Nanobody substitutions at a surface of the ribonuclease P protein component

The nanobody covers a patch of the ribonuclease P protein component from an unclassified Nitrospirota bacterium, where helices, strands and loops present exposed hydrophobic side chains among lysines and arginines. All structures and outcomes here are computed, with no affinity measurements behind them.

Target sequence: MTRRSVVSPRSTRSQHLLRNSAAIRLVFKEGRRVSCPLFTLLYRRNALDHTRVGVVVGKKLGGAVWRNRSKRRFRELARLSLPRLAAGLDLLIVPKRESVTEPGQTLRESWQALLARAKLLALGNTQ

Starting nanobody: EVQLVESGGGLVQAGGSLRLSCVASGITISDLVAAWYRQPPGNERDWVATIFDESTYYADSVKGRFTVSRDNAKNTLYLQMNSLEPEDTATYYCWDIDDNIWGQGTLVTVSS

Structure prediction before any mutation:
Amino acid sequence: MTRRSVVSPRSTRSQHLLRNSAAIRLVFKEGRRVSCPLFTLLYRRNALDHTRVGVVVGKKLGGAVWRNRSKRRFRELARLSLPRLAAGLDLLIVPKRESVTEPGQTLRESWQALLARAKLLALGNTQ
Amino acid sequence: EVQLVESGGGLVQAGGSLRLSCVASGITISDLVAAWYRQPPGNERDWVATIFDESTYYADSVKGRFTVSRDNAKNTLYLQMNSLEPEDTATYYCWDIDDNIWGQGTLVTVSS
């Protein structure tokens, strides 16, 4: 799969990144929290027609190279999940140390399970 | 056992300053995505500040007056509060977002 998505990089990069300081502050102020062994997710409904994702890393992930790698891994994971996510969410992902060395497949499975547990997946009409 | 213990609260005149401390045990504070929240009397808990890595975020109501910082040698998170106003009166909590651990809180009362 080319870059794990058919969505254009420009569209995903500009529209679906949670980087606005005011929006991030609202997630800290009002967001709900769910957690699994590999990461914590803070989330909040926004007033938009689309979901945005940010990644927040602490120093326990290692040096700057490892922290930037973690941001890329989780941003990519979230980007690939966009078609299955409910619309109108602001998500902040807080990776835990245990995620740093985890294979991509295990990380994806944990991500999907947590989204399902928190009821953040979009439901299809084929049911 | 992981614990967070806040201290440094008290009675202070408007315009004054206080420094709150949150001492961690069983976990390293520099590793955390950590936050300060406050609960004014009779109101819900309200976000004050978050610190992680080299980034800090502040609520609009405290920006420019409050500063969050860490001292890794003492395993302590700080909240420096300047130019205090009566509306800053609240119980202040530190929060380990990763593990969802809250401290017991420290009361700050700002009188005019």
């Amino acid at each position: 799969m080319t870059r794990r998505s058919v969505v254009s990089p420009r569209s995903t990069r500009s529209q679906h990144l949670l980087r606005n300081s005011a929006a991030i502050r609202l997630v800290f102020k009002e967001g709900r929290r769910v957690s699994c062994p590999l990461f914590t997710l803070l989330y909040r409904r926004n007033a938009l027609d689309h979901t945005r994702v940010g990644v927040v890393v602490g120093k326990k992930l290692g040096g700057a190279v490892w922290r930037n790698r973690s941001k890329r891994r989780f941003r990519e994971l979230a980007r690939l999940s966009l078609p299955r996510l409910a619309a109108g969410l602001d998500l902040l992902i807080v990776p835990k140390r245990e995620s740093v060395t985890e294979p991509g497949q295990t990380l994806r499975e944990s991500w999907q399970a947590l989204l399902a547990r928190a009821k953040l997946l979009a439901l299809g009409n084929t049911q | 056992e992981v614990q967070l213990v806040e201290s440094g609260g008290g009675l202070v005149q408007a315009g004054g300053s206080l420094r709150l401390s949150c001492v961690a045990s069983g976990i390293t504070i520099s590793d955390l995505v950590a936050a300060w929240y406050r609960q004014p009397p009779g109101n819900e808990r309200d976000w004050v500040a978050t610190i992680f890595d080299e980034s800090t975020y502040y609520a609009d109501s405290v920006k420019g007056r409050f500063t969050v910082s860490r001292d890794n040698a003492k395993n302590t998170l700080y909240l420096q509060m300047n130019s205090l106003e009566p509306e800053d009166t609240a119980t202040y909590y530190c929060w380990d977002i990763d593990d969802n651990i809250w401290g017991q809180g420290t009361l700050v009362t700002v009188s005019s």

Numbering runs sequentially along each chain and follows no antibody scheme. Substitutions are always in the binder. Each candidate is built from, and compared with, the best design so far, called the incumbent.

The first candidate, Y58A in CDR2, is expected to reduce affinity. The tyrosine only grazes target R25, yet with alanine the complex cannot be modelled reliably. So faint a contact does not explain the loss; the ring may support the nanobody's own structure.

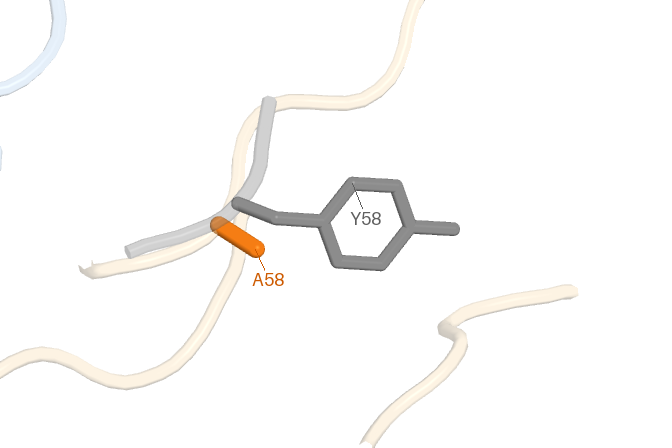
Y58A, with no target residue near enough to draw; close-ups show the old side chain in gray, the new in orange and target residues in blue. Each close-up shows one of several predicted models, with close polar atoms joined by dashes; the text goes by what most predictions agree on, which may be fewer bonds.

A34L, in CDR1, is expected to reduce affinity greatly. The alanine has no lasting contact with the target, and the variant's placement is uncertain. Contacts offer no explanation, though leucine may crowd the nanobody's interior.

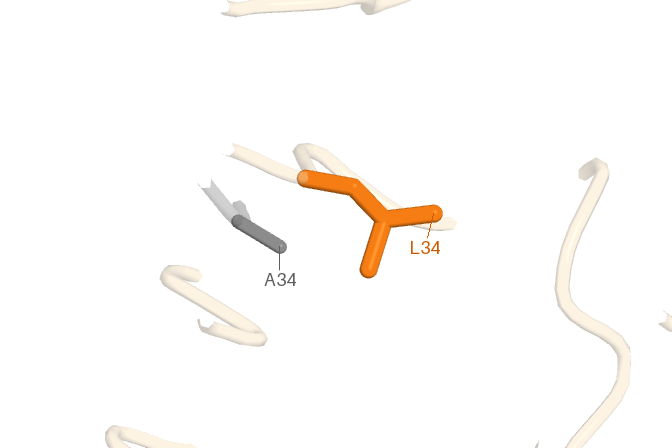
A34L, with no target residue close enough to be drawn.

With Y57M in CDR2, expected affinity is about unchanged. Methionine keeps the tyrosine's contacts with target I24, R25 and F28 and also reaches S21, suggesting that a flexible hydrophobic chain can replace the ring. Binder V33 gains contact with target V57, but binder D60 loses its salt bridge to target R25 and binder N100 no longer rests against target R33. The starting design remains the incumbent.

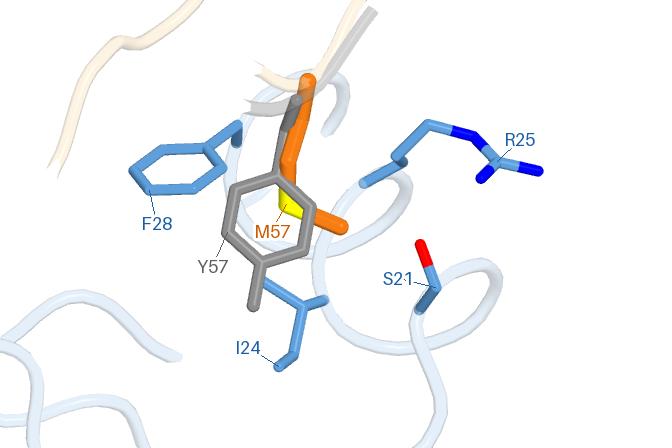
Y57M with target S21, I24, R25 and F28.

Together, T50W in CDR2 and D98E in CDR3 are expected to reduce affinity sharply. In the incumbent, the threonine lies against target F28 and the aspartate forms a salt bridge with target K60. The variant has no dependable binding mode, and the effects of the two substitutions cannot be separated here.

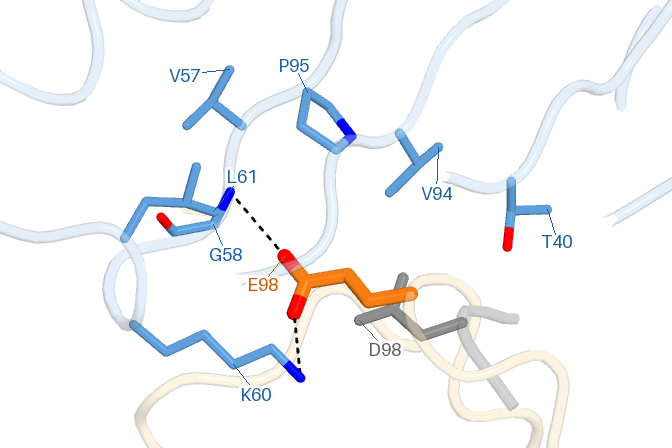
D98E with target T40, V57, G58, K60, L61, V94 and P95.

Lower affinity is expected for W95Q in CDR3. The tryptophan rests against target R33, and with glutamine the complex becomes uncertain. A broad aromatic ring is a good partner for arginine, and a smaller polar amide probably cannot replace it.

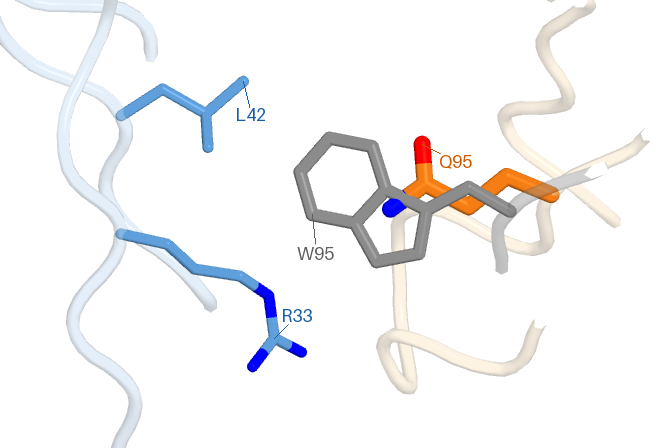
W95Q with target R33 and L42.

V33I, in CDR1, is expected to reduce affinity substantially. The valine sits against target V56 and V94, whereas the isoleucine variant cannot be placed with confidence. Since isoleucine is just one carbon larger, this hydrophobic site may have little spare room.

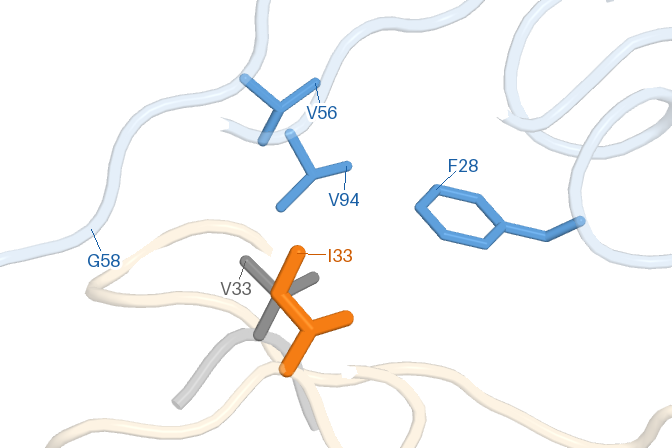
V33I with target F28, V56, G58 and V94.

For D31W in CDR1 combined with T50V, a large drop in affinity is expected. The aspartate contacts target K60 and pairs with R97, while the threonine meets target F28. No reliable complex emerges. Removing an acid from this basic region is a plausible cost, but either substitution could be responsible.

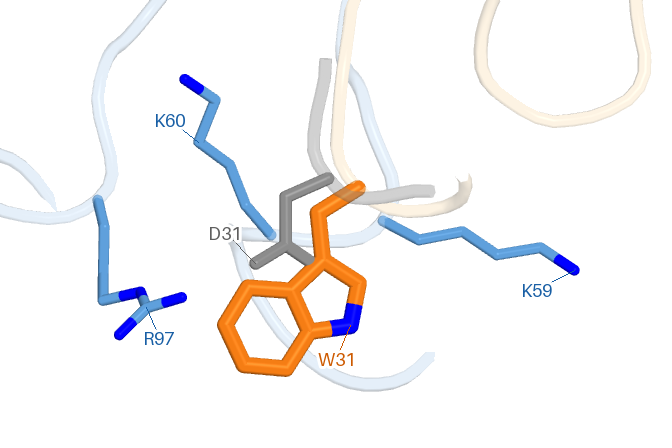
D31W with target K59, K60 and R97.

V33Y is expected to reduce affinity greatly. The valine's fit against target V56 and V94 gives way to an ill-defined complex. As with isoleucine, the likely difficulty is excess bulk in a confined space.

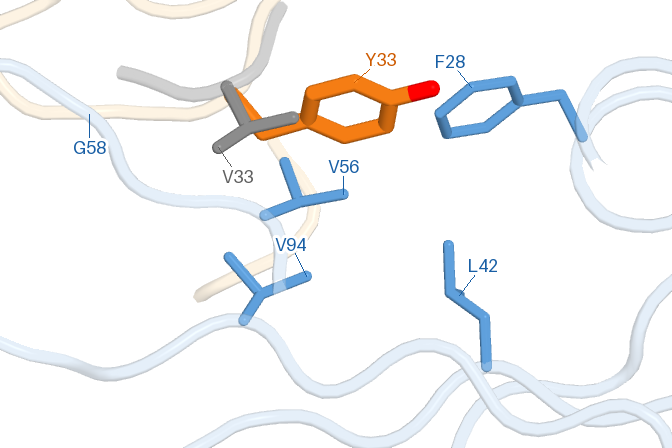
V33Y, laid onto the earlier design's pose, with target F28, L42, V56, G58 and V94.

Pairing T50L with I97V in CDR3 is expected to cut affinity steeply. The threonine contacts target F28, and the isoleucine lightly brushes target F28, R33 and T40. The variant's position is unresolved. Every poorly scoring pair so far replaces T50, which casts suspicion on that change without isolating it.

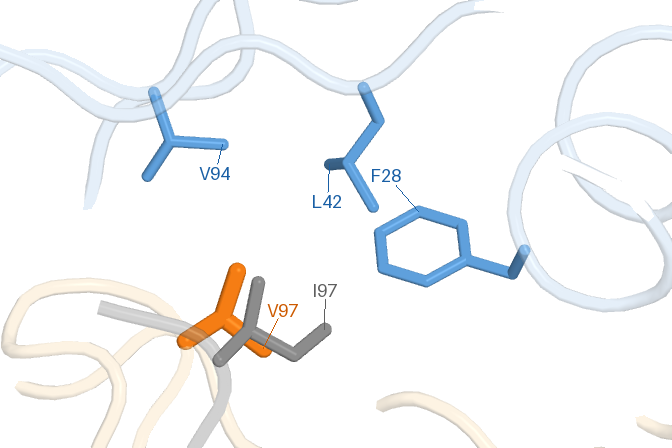
I97V with target F28, L42 and V94.

D31E with D98E is expected to enhance affinity. Binder E31 gives up the salt bridge to target R97 but lies along target K59 and K60, forming backbone-to-backbone hydrogen bonds with them. Binder E98 retains the salt bridge to target K60, hydrogen-bonds to the G58 backbone and reaches V94. The backbone of binder I97 also bonds to target T40, although binder D99 now lies near the like-charged target E98 and binder N100 no longer rests on target R33. Longer acids may preserve charge complementarity while letting the loops settle, but the credit belongs to the pair. This candidate becomes the incumbent.

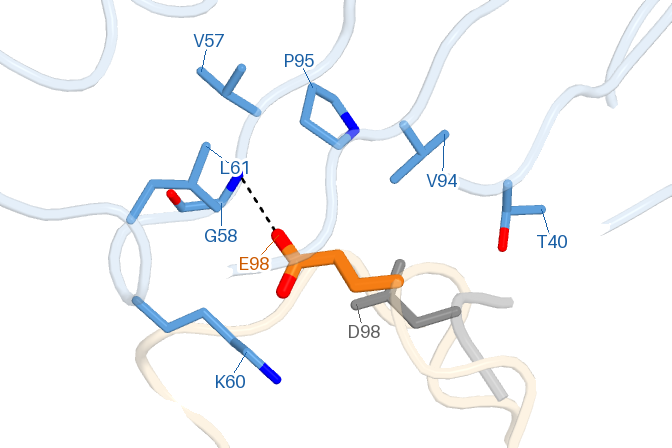
D98E, here accompanying D31E, with target T40, V57, G58, K60, L61, V94 and P95.

L32S, in CDR1, is expected to enhance affinity greatly. Leucine only skims target K60, and serine is similarly marginal to target G58 and K60. Elsewhere, the backbone of binder T28 gains a hydrogen bond to target K60 and binder I97 settles against target T40, while binder E98 loses its bond to target G58. The position's own contacts do not explain the gain; a small polar residue may let CDR1 fit better around the lysine. L32S is carried forward.

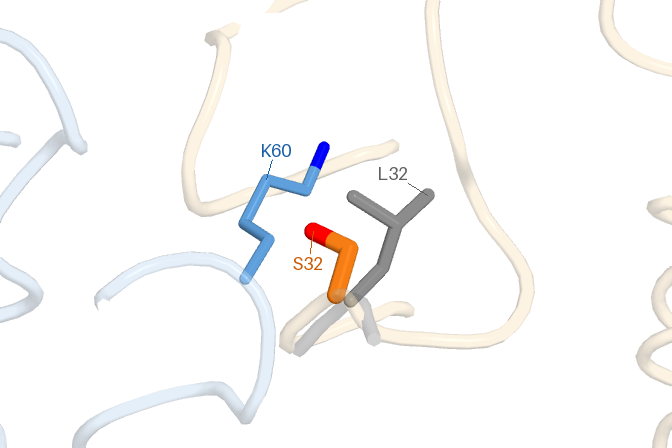
L32S with target K60.

F52R, in CDR2, is expected to reduce affinity. Arginine keeps the phenylalanine's contact with target V56 and adds V57. Binder E98 regains its bond to target G58, while binder Y57 loses target S21. A long, positively charged side chain may be poorly suited to these valines on an already basic surface.

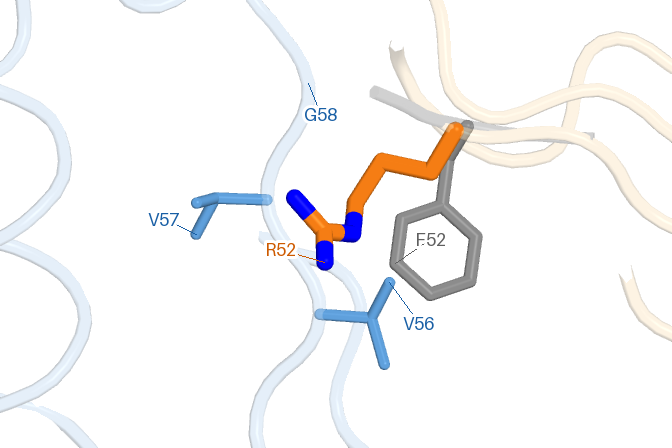
F52R with target V56, V57 and G58.

On its own, T50W is expected to reduce affinity severely. Tryptophan touches target I24 as well as the threonine's partner, F28, and the bond from binder E98 to target G58 returns. However, binder E31 loses its backbone bond to target K60, binder V33 loses target V57, and binder Y57 loses target I24. The ring appears to displace its neighbours, which could also account for the earlier result with T50W and D98E.

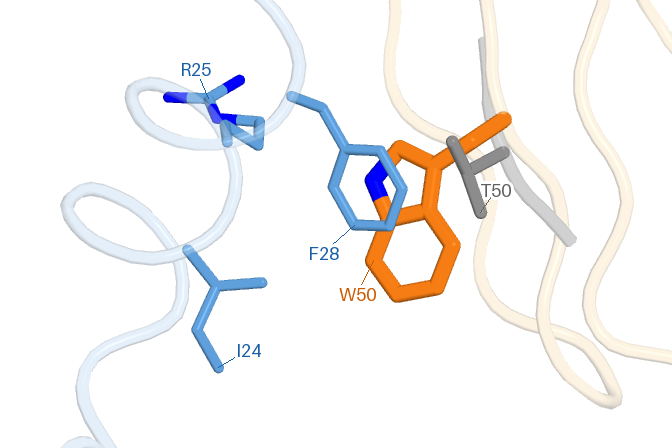
T50W with target I24, R25 and F28.

Much lower affinity is expected from D53S with Y57R, both in CDR2. The aspartate lightly touches target V57, K59 and R67, and the tyrosine lies against target S21, I24 and R25. Neither replacement keeps a steady contact, the nanobody shifts, and binder I97 leaves target T40. Both substitutions make the binder more positive, plausibly a liability here, but their shares are unknown.

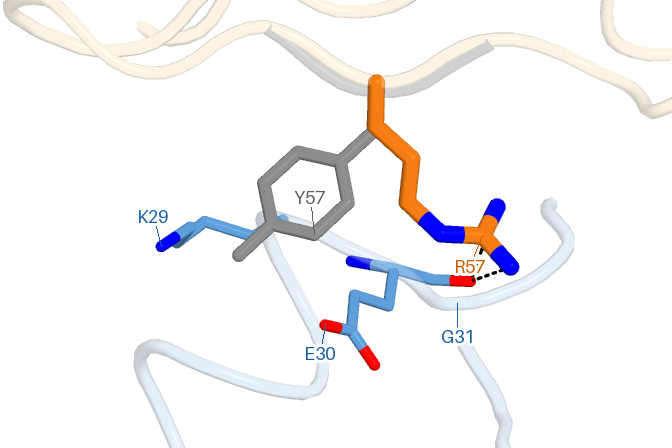
Y57R, with the old binder laid onto the new pose, and target K29, E30 and G31.

D96Y, in CDR3, is expected to reduce affinity heavily. The aspartate's salt bridge to target K60 becomes a hydrogen bond and a packing contact. Binder T28, V33 and I97 lose interactions with target K60, V57 and T40, respectively, although binder D60 and E98 regain theirs with target R25 and G58. The lysine seems to prefer a compact countercharge to a bulky neutral ring.

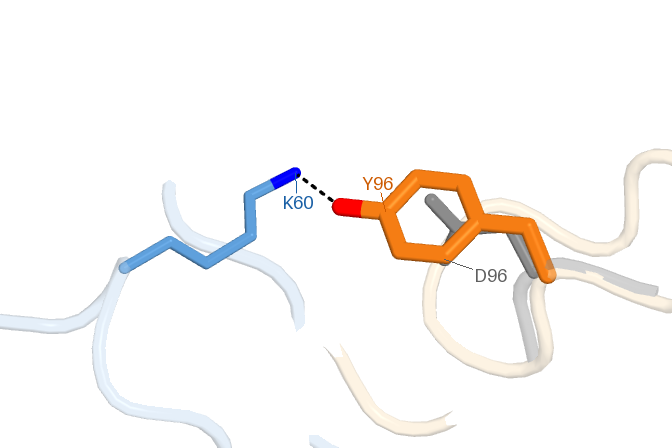
D96Y with target K60.

F52T is expected to enhance affinity. Threonine preserves the contact with target V56, and neighbouring binder D53 now lies against target V57 and G58, with a backbone-to-backbone hydrogen bond to V57. Binder I97 loses its packing against target T40. A short side chain probably lets CDR2 approach more closely than phenylalanine or arginine allows. This candidate becomes the incumbent.

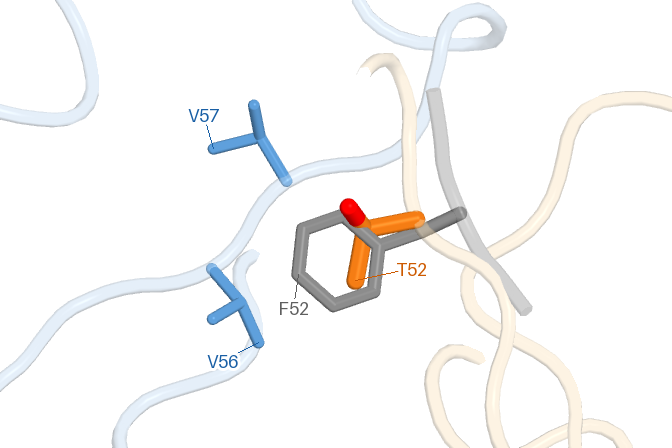
F52T with target V56 and V57.

The best design overall carries D31E, L32S, F52T and D98E. Its interface is modelled with confidence, and its expected affinity is far above that of the starting nanobody.

Final nanobody: EVQLVESGGGLVQAGGSLRLSCVASGITISESVAAWYRQPPGNERDWVATITDESTYYADSVKGRFTVSRDNAKNTLYLQMNSLEPEDTATYYCWDIEDNIWGQGTLVTVSS

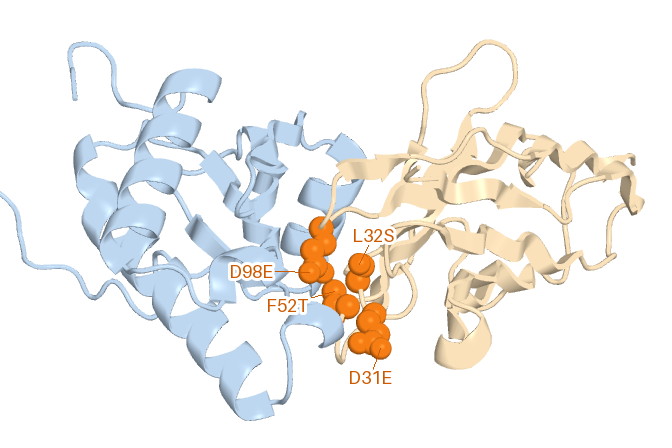
The final complex, with the target in pale blue, the binder in pale orange and side chains that differ from the start as orange spheres.

Against this target, the predictions favor a closely fitted hydrophobic centre bordered by acids. Binder V33 and T52 meet target V56, while binder W47, T50, Y57 and I97 surround target F28. Valine is preferred at binder position 33 and threonine at 50 and 52. Position 57 accepts tyrosine or methionine, and position 95 favors tryptophan against target R33.

Around target K59 and K60, the predictions favor glutamates at binder positions 31 and 98, tested as a pair, with a small polar serine at 32 and aspartate at 96. In the final model, binder D96 and D99 form salt bridges with target K60, binder D53 and E54 with target R67, and binder D46 and D60 with target K29 and R25, respectively. Backbone hydrogen bonds join CDR1 and CDR2 to the target segment from V57 to K60.

The predictions disfavor added bulk at binder positions 33, 34 and 50, arginine at 52, and tyrosine in place of the acid at 96. They also favor keeping binder A34 and Y58, even though these make little or no contact with the target.